Researcher: The target is a TNase-like domain-containing protein from Bacteroidota, possibly just one domain of it, and the design is a 73-residue minibinder.

Target sequence: MQTKANKQILVRPHYEIVKVVDGDGLIVKNIFTNKEEEIRLLGIDAPELKICKKLKNDERELHLPSEFLIELGYRSFNFLKKKAKPKTNITIIQEVKNQQDRFGRTLAYIILPNGKTLNKILIQKGYAKPYNKVYCDELSLYQKLNLKAKRKKKGLYLTTDIF

Starting binder: QSESDAREYRQYAQEFYRELERQFPGARREVDAADSNDPRFLDPRFIIPAGSSRLRPVPAFVPRMEERFRRRR

The predicted pose of the binder on its target:
């Protein structure tokens, strides 16, 4: 009996970035059909940009004011905009068994023209943390990189120990 | 003009698919397009078996090939 099916990936070439919507989300489109798709970056979590249920939960759980968390969210958002400029060619990578979140957004890793993974860059530079509530294949790697970014006070960790 | 662009894209896409299969043995398309006129040819989805797939490095060649194709226009 084979045991290799549970970690299949889906590769979707021919996409480009349309715009960044927040610190862990972007709109992309197929360069031939022009059909747009909303991406939620798999395995990472960035602070929110506005008052919402998740931000209120973060305020309570982290013991940090909403205004501060929103400021952090804008720093992540602005960093992502610099790394994910419109019209950049990308490849979408999905895990076959974890393709969408409960809001219908596409869960994906985004591969940049230089071969780097956008999700990983955000962790390495300290602008997102691992999303520990849902497993993904890269989770363990992102947890290790997060510890390093925290030790080196990268990105958001320059001004807070947690977010 | 637009017909020569479509012919050029078809040749590029065939090269692209051969290279992808070489770099990811066992890769297959989720739905095979019958030919380059099939709408699914423009938005392919490749399934790569777990034993042969790695995120790092997803070859830079995929975005670079797309970038080269767009530059020629």
């Amino acid at each position: 009996m084979q045991t290799k099916a549970n970690k299949q990936i889906l590769v979707r070439p021919h996409y480009e970035i349309v715009k960044v919507v927040d610190g862990d989300g972007l709109i992309v489109k197929n360069i031939f059909t022009n059909k747009e798709e909303e991406i939620r970056l798999l395995g990472i979590d960035a602070p929110e940009l506005k008052i919402c249920k998740k931000l209120k939960n973060d305020e309570r759980e982290l013991h940090l004011p909403s205004e501060f968390l929103i400021e952090l969210g804008y720093r992540s958002f602005n960093f992502l905009k610099k790394k994910a400029k419109p019209k950049t060619n990308i490849t979408i990578i999905q895990e076959v068994k974890n393709q969408q979140d409960r809001f219908g957004r596409t869960l994906a890793y985004i591969i940049l023209p230089n071969g780097k993974t956008l999700n990983k860059i955000l962790i390495q530079k300290g602008y997102a943390k691992p999303y520990n509530k849902v497993y993904c294949d890269e989770l363990s790697l992102y947890q290790k990189l997060n510890l390093k970014a925290k030790r080196k006070k990268k990105g958001l960790y320059l001004t807070t120990d947690i977010f | 003009q637009s017909e020569s662009d479509a012919r050029e894209y078809r040749q590029y896409a065939q090269e692209f698919y051969r290279e992808l299969e070489r770099q990811f043995p066992g890769a297959r398309r989720e739905v095979d397009a019958a030919d380059s006129n099939d709408p699914r040819f423009l938005d392919p989805r490749f399934i790569i078996p777990a034993g042969s797939s790695r995120l790092r490095p997803v070859p830079a060649f995929v975005p670079r090939m797309e970038e080269r194709f767009r530059r020629r226009r």

Where does the binder sit?

Modeller: It lies along the target's strand from Q8 to R12 and reaches the loops holding H14 and F32, as well as the surface around I111. Every structure here is computed, and each effect comes from comparing predicted interfaces, with nothing measured.

Researcher: What does A50L + P59I do to the starting design? Loop residue A50 only grazes the target's K7 and Q8, and P59, in helix 2, has no steady contact.

Modeller: The pair is computed to be favorable and becomes the incumbent. L50 forms a backbone hydrogen bond with the target's K7 and rests against I9, while I59 meets I111, G115 and T117. Added hydrophobic contact probably helps, and removing proline may steady the helix, but the mutations' shares cannot be separated.

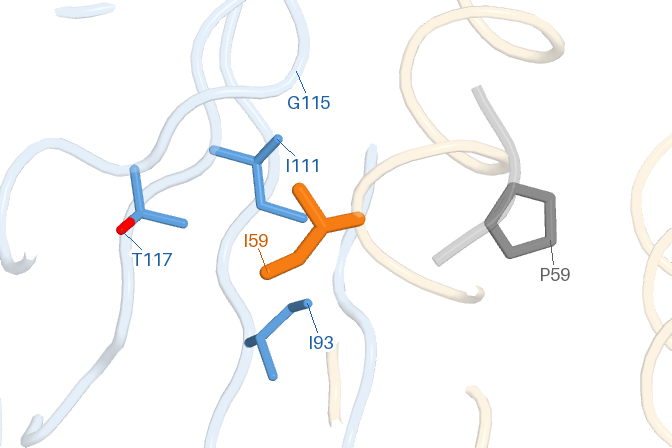
P59I beside target I93, I111, G115 and T117, with the old binder laid onto the new pose, the old side chain gray, the new one orange and target residues blue. Throughout, dashed lines are the polar contacts of just the one model drawn; the discussion ignores those that don't recur across predictions.

Researcher: What about Y9L + L50M? Y9, in helix 1, hydrogen-bonds to the target's H14 and leans on F32, while L50 holds K7 and I9.

Modeller: This mutant is computed to be neutral, so the incumbent stays. L9 keeps F32 but gives up H14, and M50 retains the backbone bond and I9 contact. Similar hydrophobic side chains apparently serve about equally well.

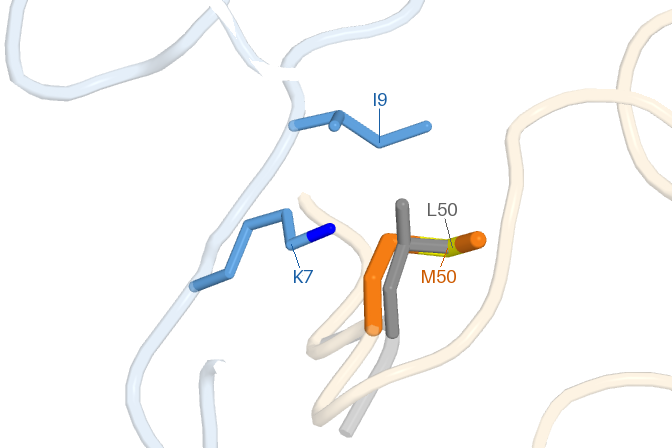
L50M beside target K7 and I9.

Researcher: And P39H + P44L? Both are loop prolines, P39 without steady contact and P44 against the target's P13 and H14.

Modeller: The computed effect is neutral, and neither is kept. H39 finds no partner, and L44 covers the same two residues, suggesting that this contact does not require proline's ring.

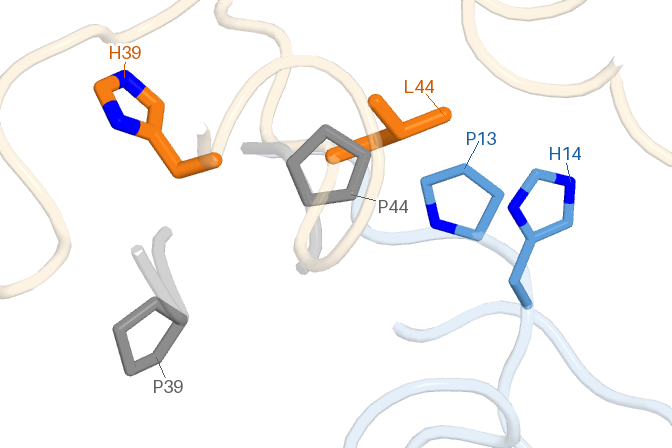
P44L and P39H, with target P13 and H14.

Researcher: How does A6F + Y9V fare in helix 1? A6 has no steady contact, and Y9 touches the target's H14 and F32.

Modeller: It is computed to be favorable, and both mutations join the incumbent. V9 keeps only F32, and F6 makes no steady contact. Elsewhere, binder D5 reaches F32, F16 reaches V11, and S53 hydrogen-bonds to K7. The binder may settle differently, though neither mutation can be credited alone.

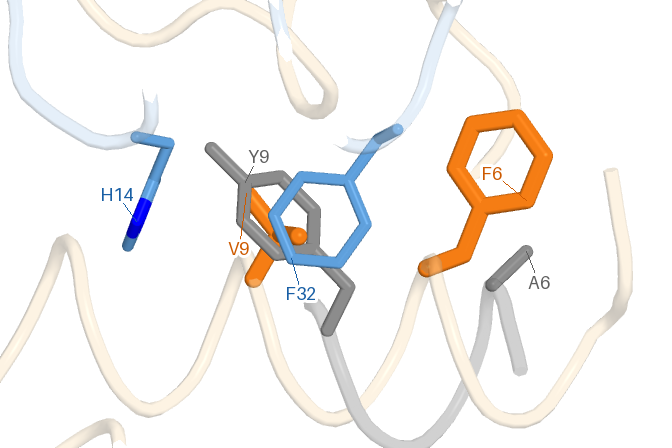
Y9V and A6F, with target H14 and F32.

Researcher: What happens with Q11A + E67R? These sit in helices 1 and 2, and neither steadily touches the target.

Modeller: The incumbent stands, as the pair is computed to be neutral. A11 stays clear and R67 merely brushes the target's P113, so the charge reversal probably has little to act on.

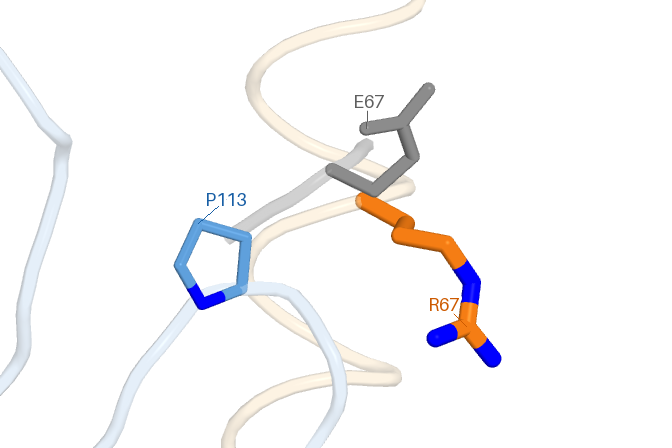
E67R beside target P113.

Researcher: Take V9T + E66Q. V9 rests on the target's F32, and E66, in helix 2, skims P13, H14 and T91.

Modeller: That combination is computed to be unfavorable and is dropped. T9 still meets F32 and Q66 hydrogen-bonds to T91, but binder S53 loses its bond to K7. Threonine's hydroxyl may suit an aromatic neighbor less than valine's methyl does, although Q66 could also be responsible.

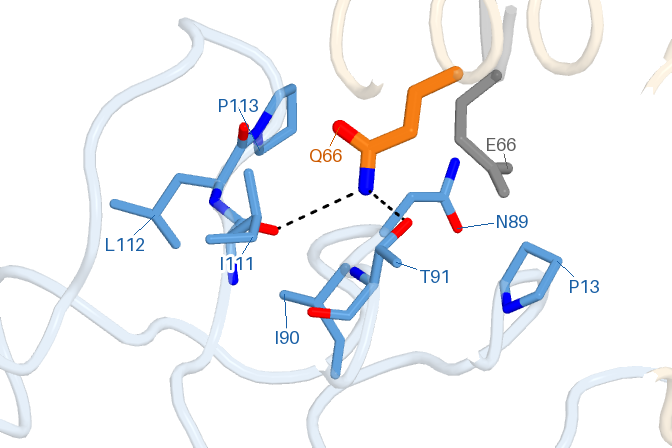
E66Q among target residues including P13, T91, I111 and P113.

Researcher: What of Y12F + R45F? Y12, in helix 1, covers the target's P13 and H14. Loop residue R45 lies against L10 and the like-charged R12.

Modeller: The result is computed to be unfavorable, so the incumbent holds. Both phenylalanines keep their predecessors' partners, and the charge repulsion disappears. The contacts do not explain the setback.

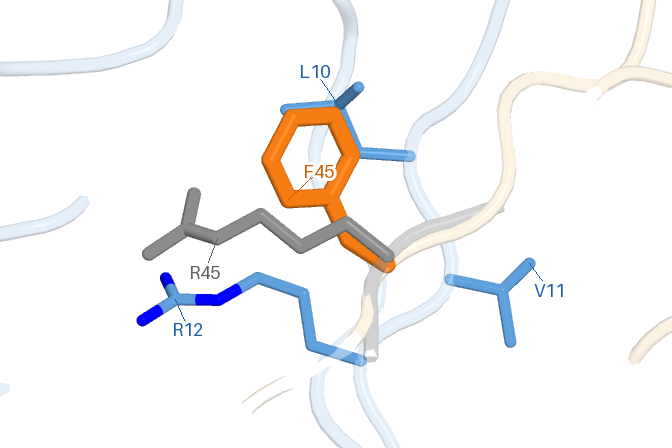
R45F beside target L10, V11 and R12.

Researcher: And F41A + P63A? Loop residue F41 has no steady contact, while P63, in helix 2, sits against the target's I111.

Modeller: Computed to be favorable, this mutant takes over as incumbent. A41 makes no steady contact, A63 only grazes P113 and G115, and binder E8 gains F32 while a few other contacts fade. The contacts offer little explanation, though alanine generally suits a helix better than proline.

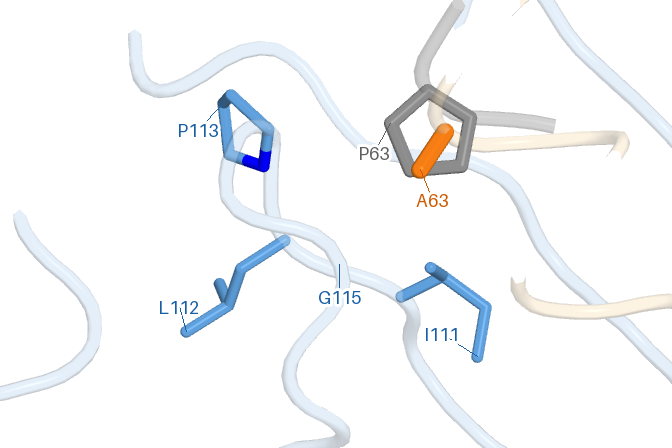
P63A beside target I111, L112, P113 and G115.

Researcher: How about D5E + I48V? D5, in helix 1, touches the target's F32, and strand residue I48 pairs with I9 through the backbone and lies against it.

Modeller: The change is computed to be neutral and is not adopted. E5 loses F32, but V48 preserves both interactions with I9. Valine, also beta-branched, plausibly supports the strand as isoleucine does.

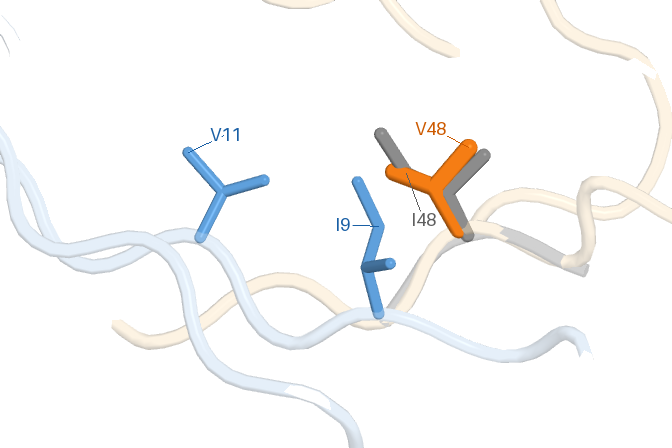
I48V beside target I9 and V11.

Researcher: Consider L42F + D43N in the loop. L42 makes a backbone hydrogen bond to the target's N30 and touches F32 and T33. D43 hydrogen-bonds to Y15 and N30.

Modeller: These are computed to be unfavorable together, and both are discarded. F42 only brushes T33, and N43 keeps N30 but loses Y15. A bulkier ring may fit poorly, or the amide may be a weaker hydrogen-bond acceptor than the carboxylate.

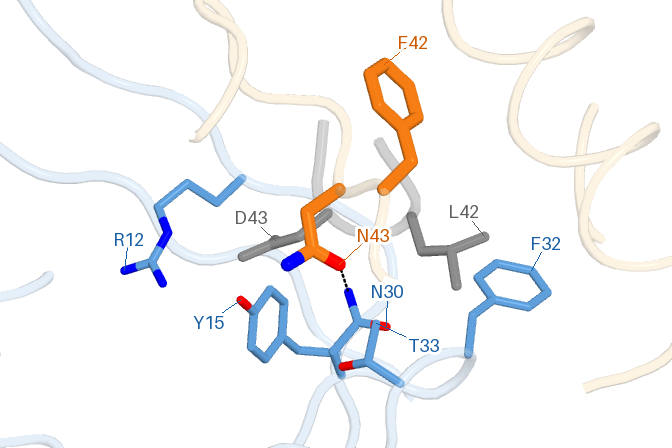
D43N and L42F, with target Y15, N30, F32 and T33.

Researcher: What does D5F + V62Q do? D5 touches the target's F32, and V62, in helix 2, nestles against T91 and I111.

Modeller: It is computed to be strongly unfavorable, leaving the incumbent in place. F5 keeps F32, while Q62 hydrogen-bonds to T91 but loses I111. Binder E8 also loses F32, and G51 its backbone bond with K7. A polar amide on a largely hydrophobic patch is a likely cost, though F5 may contribute.

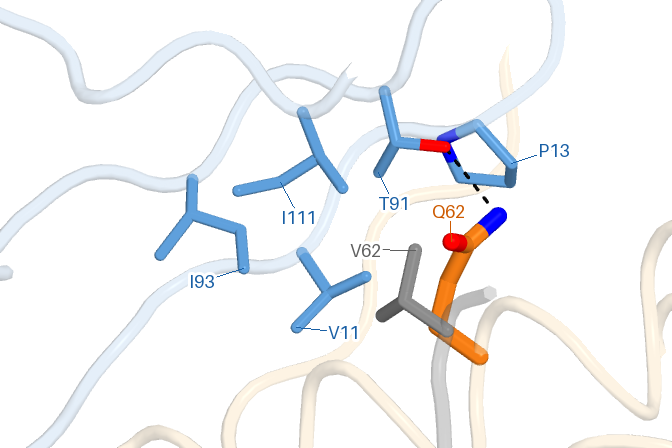
V62Q among target V11, P13, T91, I93 and I111.

Researcher: And R45Q + A63Y? R45 lies against the target's positively charged R12, and A63 skims P113 and G115.

Modeller: The outcome is computed to be neutral, so neither carries forward. Q45 stays against R12 without the repulsion, and Y63 spreads over P113, N114 and G115. Neither the charge clash nor extra coverage of that loop seems decisive.

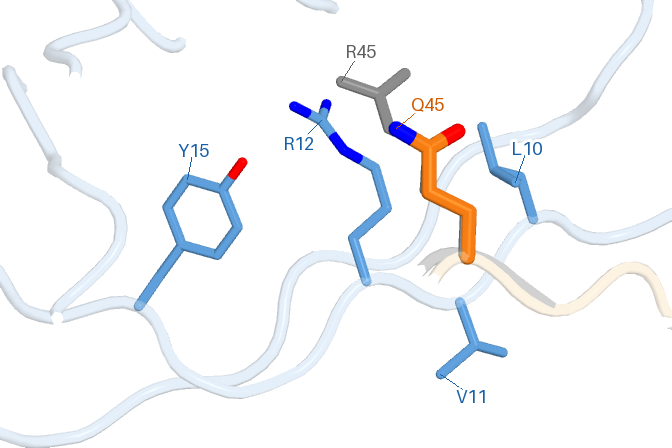
R45Q beside target L10, V11, R12 and Y15.

Researcher: What about R45H + I59L? R45 faces the target's R12, and I59 rests on I111.

Modeller: This pair is computed to be neutral, and the incumbent remains. H45 touches L10 and hydrogen-bonds to R12, which also forms a salt bridge with binder D43. L59 keeps I111 and adds T117. These polar bonds may gain little because they compete with water.

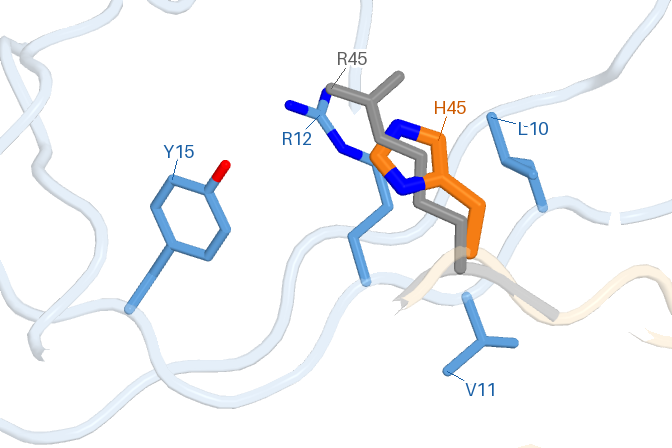
R45H beside target L10, V11, R12 and Y15.

Researcher: How does R45Y + S52P fare? R45 contacts the target's R12, and loop residue S52 leans on K4.

Modeller: The mutant is computed to be unfavorable and is set aside. Y45 trades R12 for L10, P52 hardly reaches K4, and binder G51 loses its bond with K7. Proline may distort the loop. Alternatively, since phenylalanine at 45 also appears in an unfavorable pair, large rings may suit that position poorly.

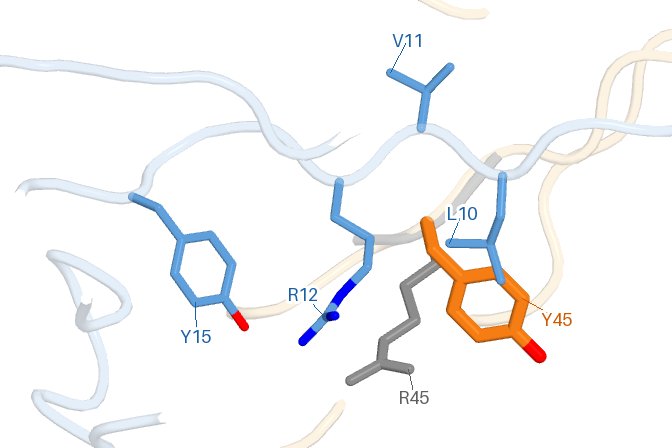
R45Y beside target L10, V11, R12 and Y15.

Researcher: Take Y12E + F16K in helix 1. Y12 covers the target's P13 and H14, and F16 touches V11.

Modeller: Their joint effect is computed to be neutral, so they are not kept. E12 and K16 both hydrogen-bond to H14, while binder F46 and I48 pick up V11. These contacts may compensate for the lost rings.

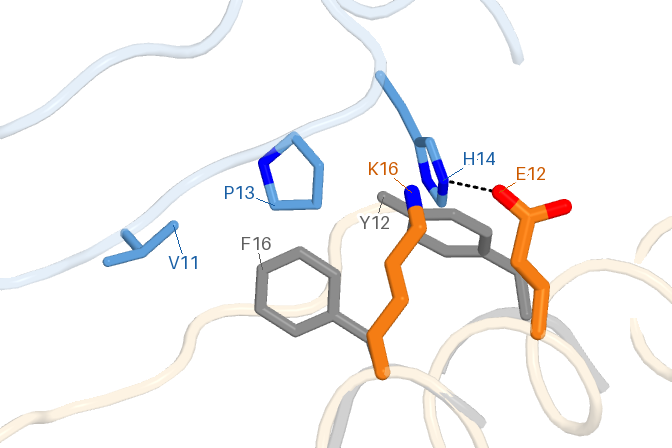
Y12E and F16K, with target V11, P13 and H14.

Researcher: And E30F + L55V? Loop residue E30 grazes the target's L10, and L55, in helix 2, sits against I9, Y109 and E138.

Modeller: Again the mutant is computed to be neutral, and the incumbent stays. F30 settles against L10, and V55 keeps all three partners and adds a backbone hydrogen bond to D137. Binder I48 and V58 lose side-chain contact with I9, perhaps offsetting those gains.

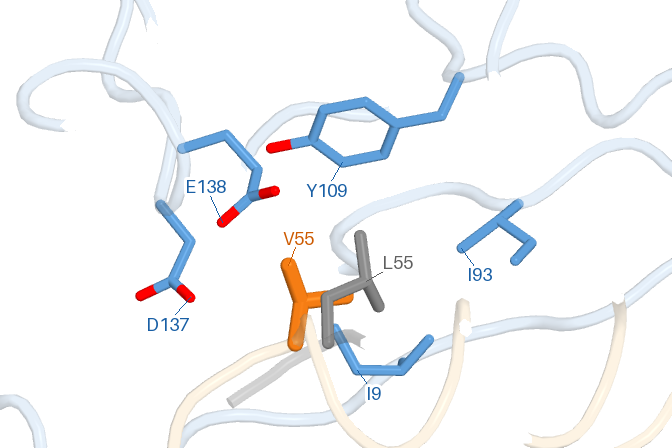
L55V among target I9, I93, Y109, D137 and E138.

Researcher: What happens with I48V + P49E in the strand? I48 pairs with the target's I9, and P49 just brushes K7 and Q8.

Modeller: They are computed to be neutral and are not adopted. V48 again preserves the pairing, and E49 hydrogen-bonds to Q8, while binder G51 loses its bond with K7. One polar contact may simply replace another.

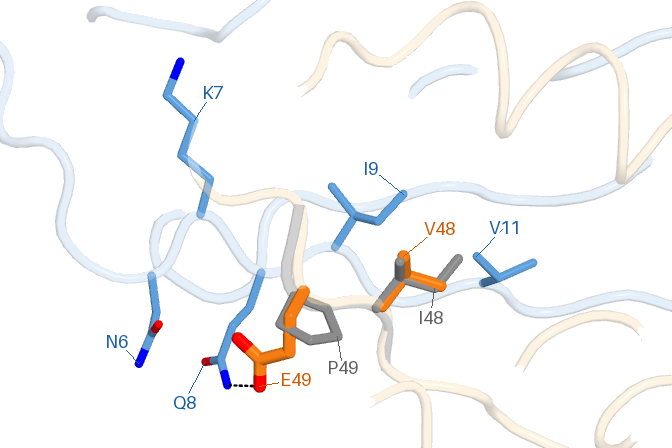
I48V and P49E, with target K7, Q8, I9 and V11.

Researcher: What of V9W + G51D? V9 rests on the target's F32, and loop residue G51 shares a backbone hydrogen bond with K7.

Modeller: The pair is computed to be unfavorable and is dropped. W9 reaches H14 and F32, but binder D5 and E8 lose F32. D51 gives up K7 and only grazes K4. Tryptophan may crowd its neighbors, or the loop may need glycine's flexibility. The lost K7 bond alone is a doubtful explanation, because neutral mutants lose it too.

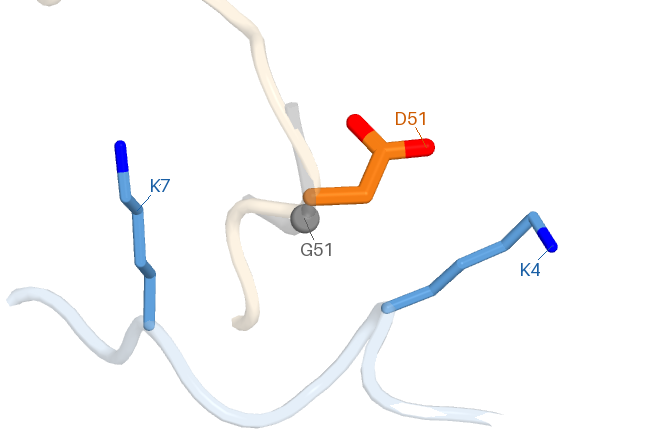
G51D beside target K4 and K7.

Researcher: Which design is best overall?

Modeller: The incumbent carrying A6F + Y9V + F41A + A50L + P59I + P63A. It is computed to be far more favorable than the start, with a confidently predicted interface, though whether it really binds is unknown.

Final binder: QSESDFREVRQYAQEFYRELERQFPGARREVDAADSNDPRALDPRFIIPLGSSRLRPVIAFVARMEERFRRRR

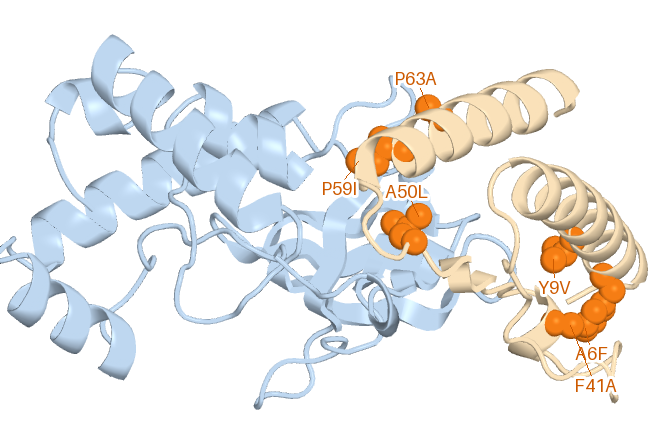
The final complex, with the target pale blue, the binder pale orange and side chains that differ from the start as orange spheres.

Researcher: So what does this target want from a binder?

Modeller: The predictions favor backbone pairing along its strand, with binder F46 bonded to V11, I48 to I9 and L50 to K7. Hydrophobic side chains support it: isoleucine or valine at 48, and leucine or methionine at 50. Helix 2 does well with aliphatic residues at 55, 58, 59 and 62, covering the target's I9, Y109 and I111, and without prolines at 59 and 63. Around the target's F32, the favored arrangement is a modest hydrophobic residue at binder position 9, leucine at 42, and aspartate at 43 bonding to Y15 and N30.

Since mutations come in pairs, the cautions are inferences. The predictions argue most strongly against glutamine at 62 combined with phenylalanine at 5. They also discourage phenylalanine or tyrosine at 45, threonine or tryptophan at 9, and disturbing L42, D43, G51 or S52. Extra hydrogen bonds do not reliably help, so the predictions favor keeping the strand pairing and the hydrophobic contacts around it.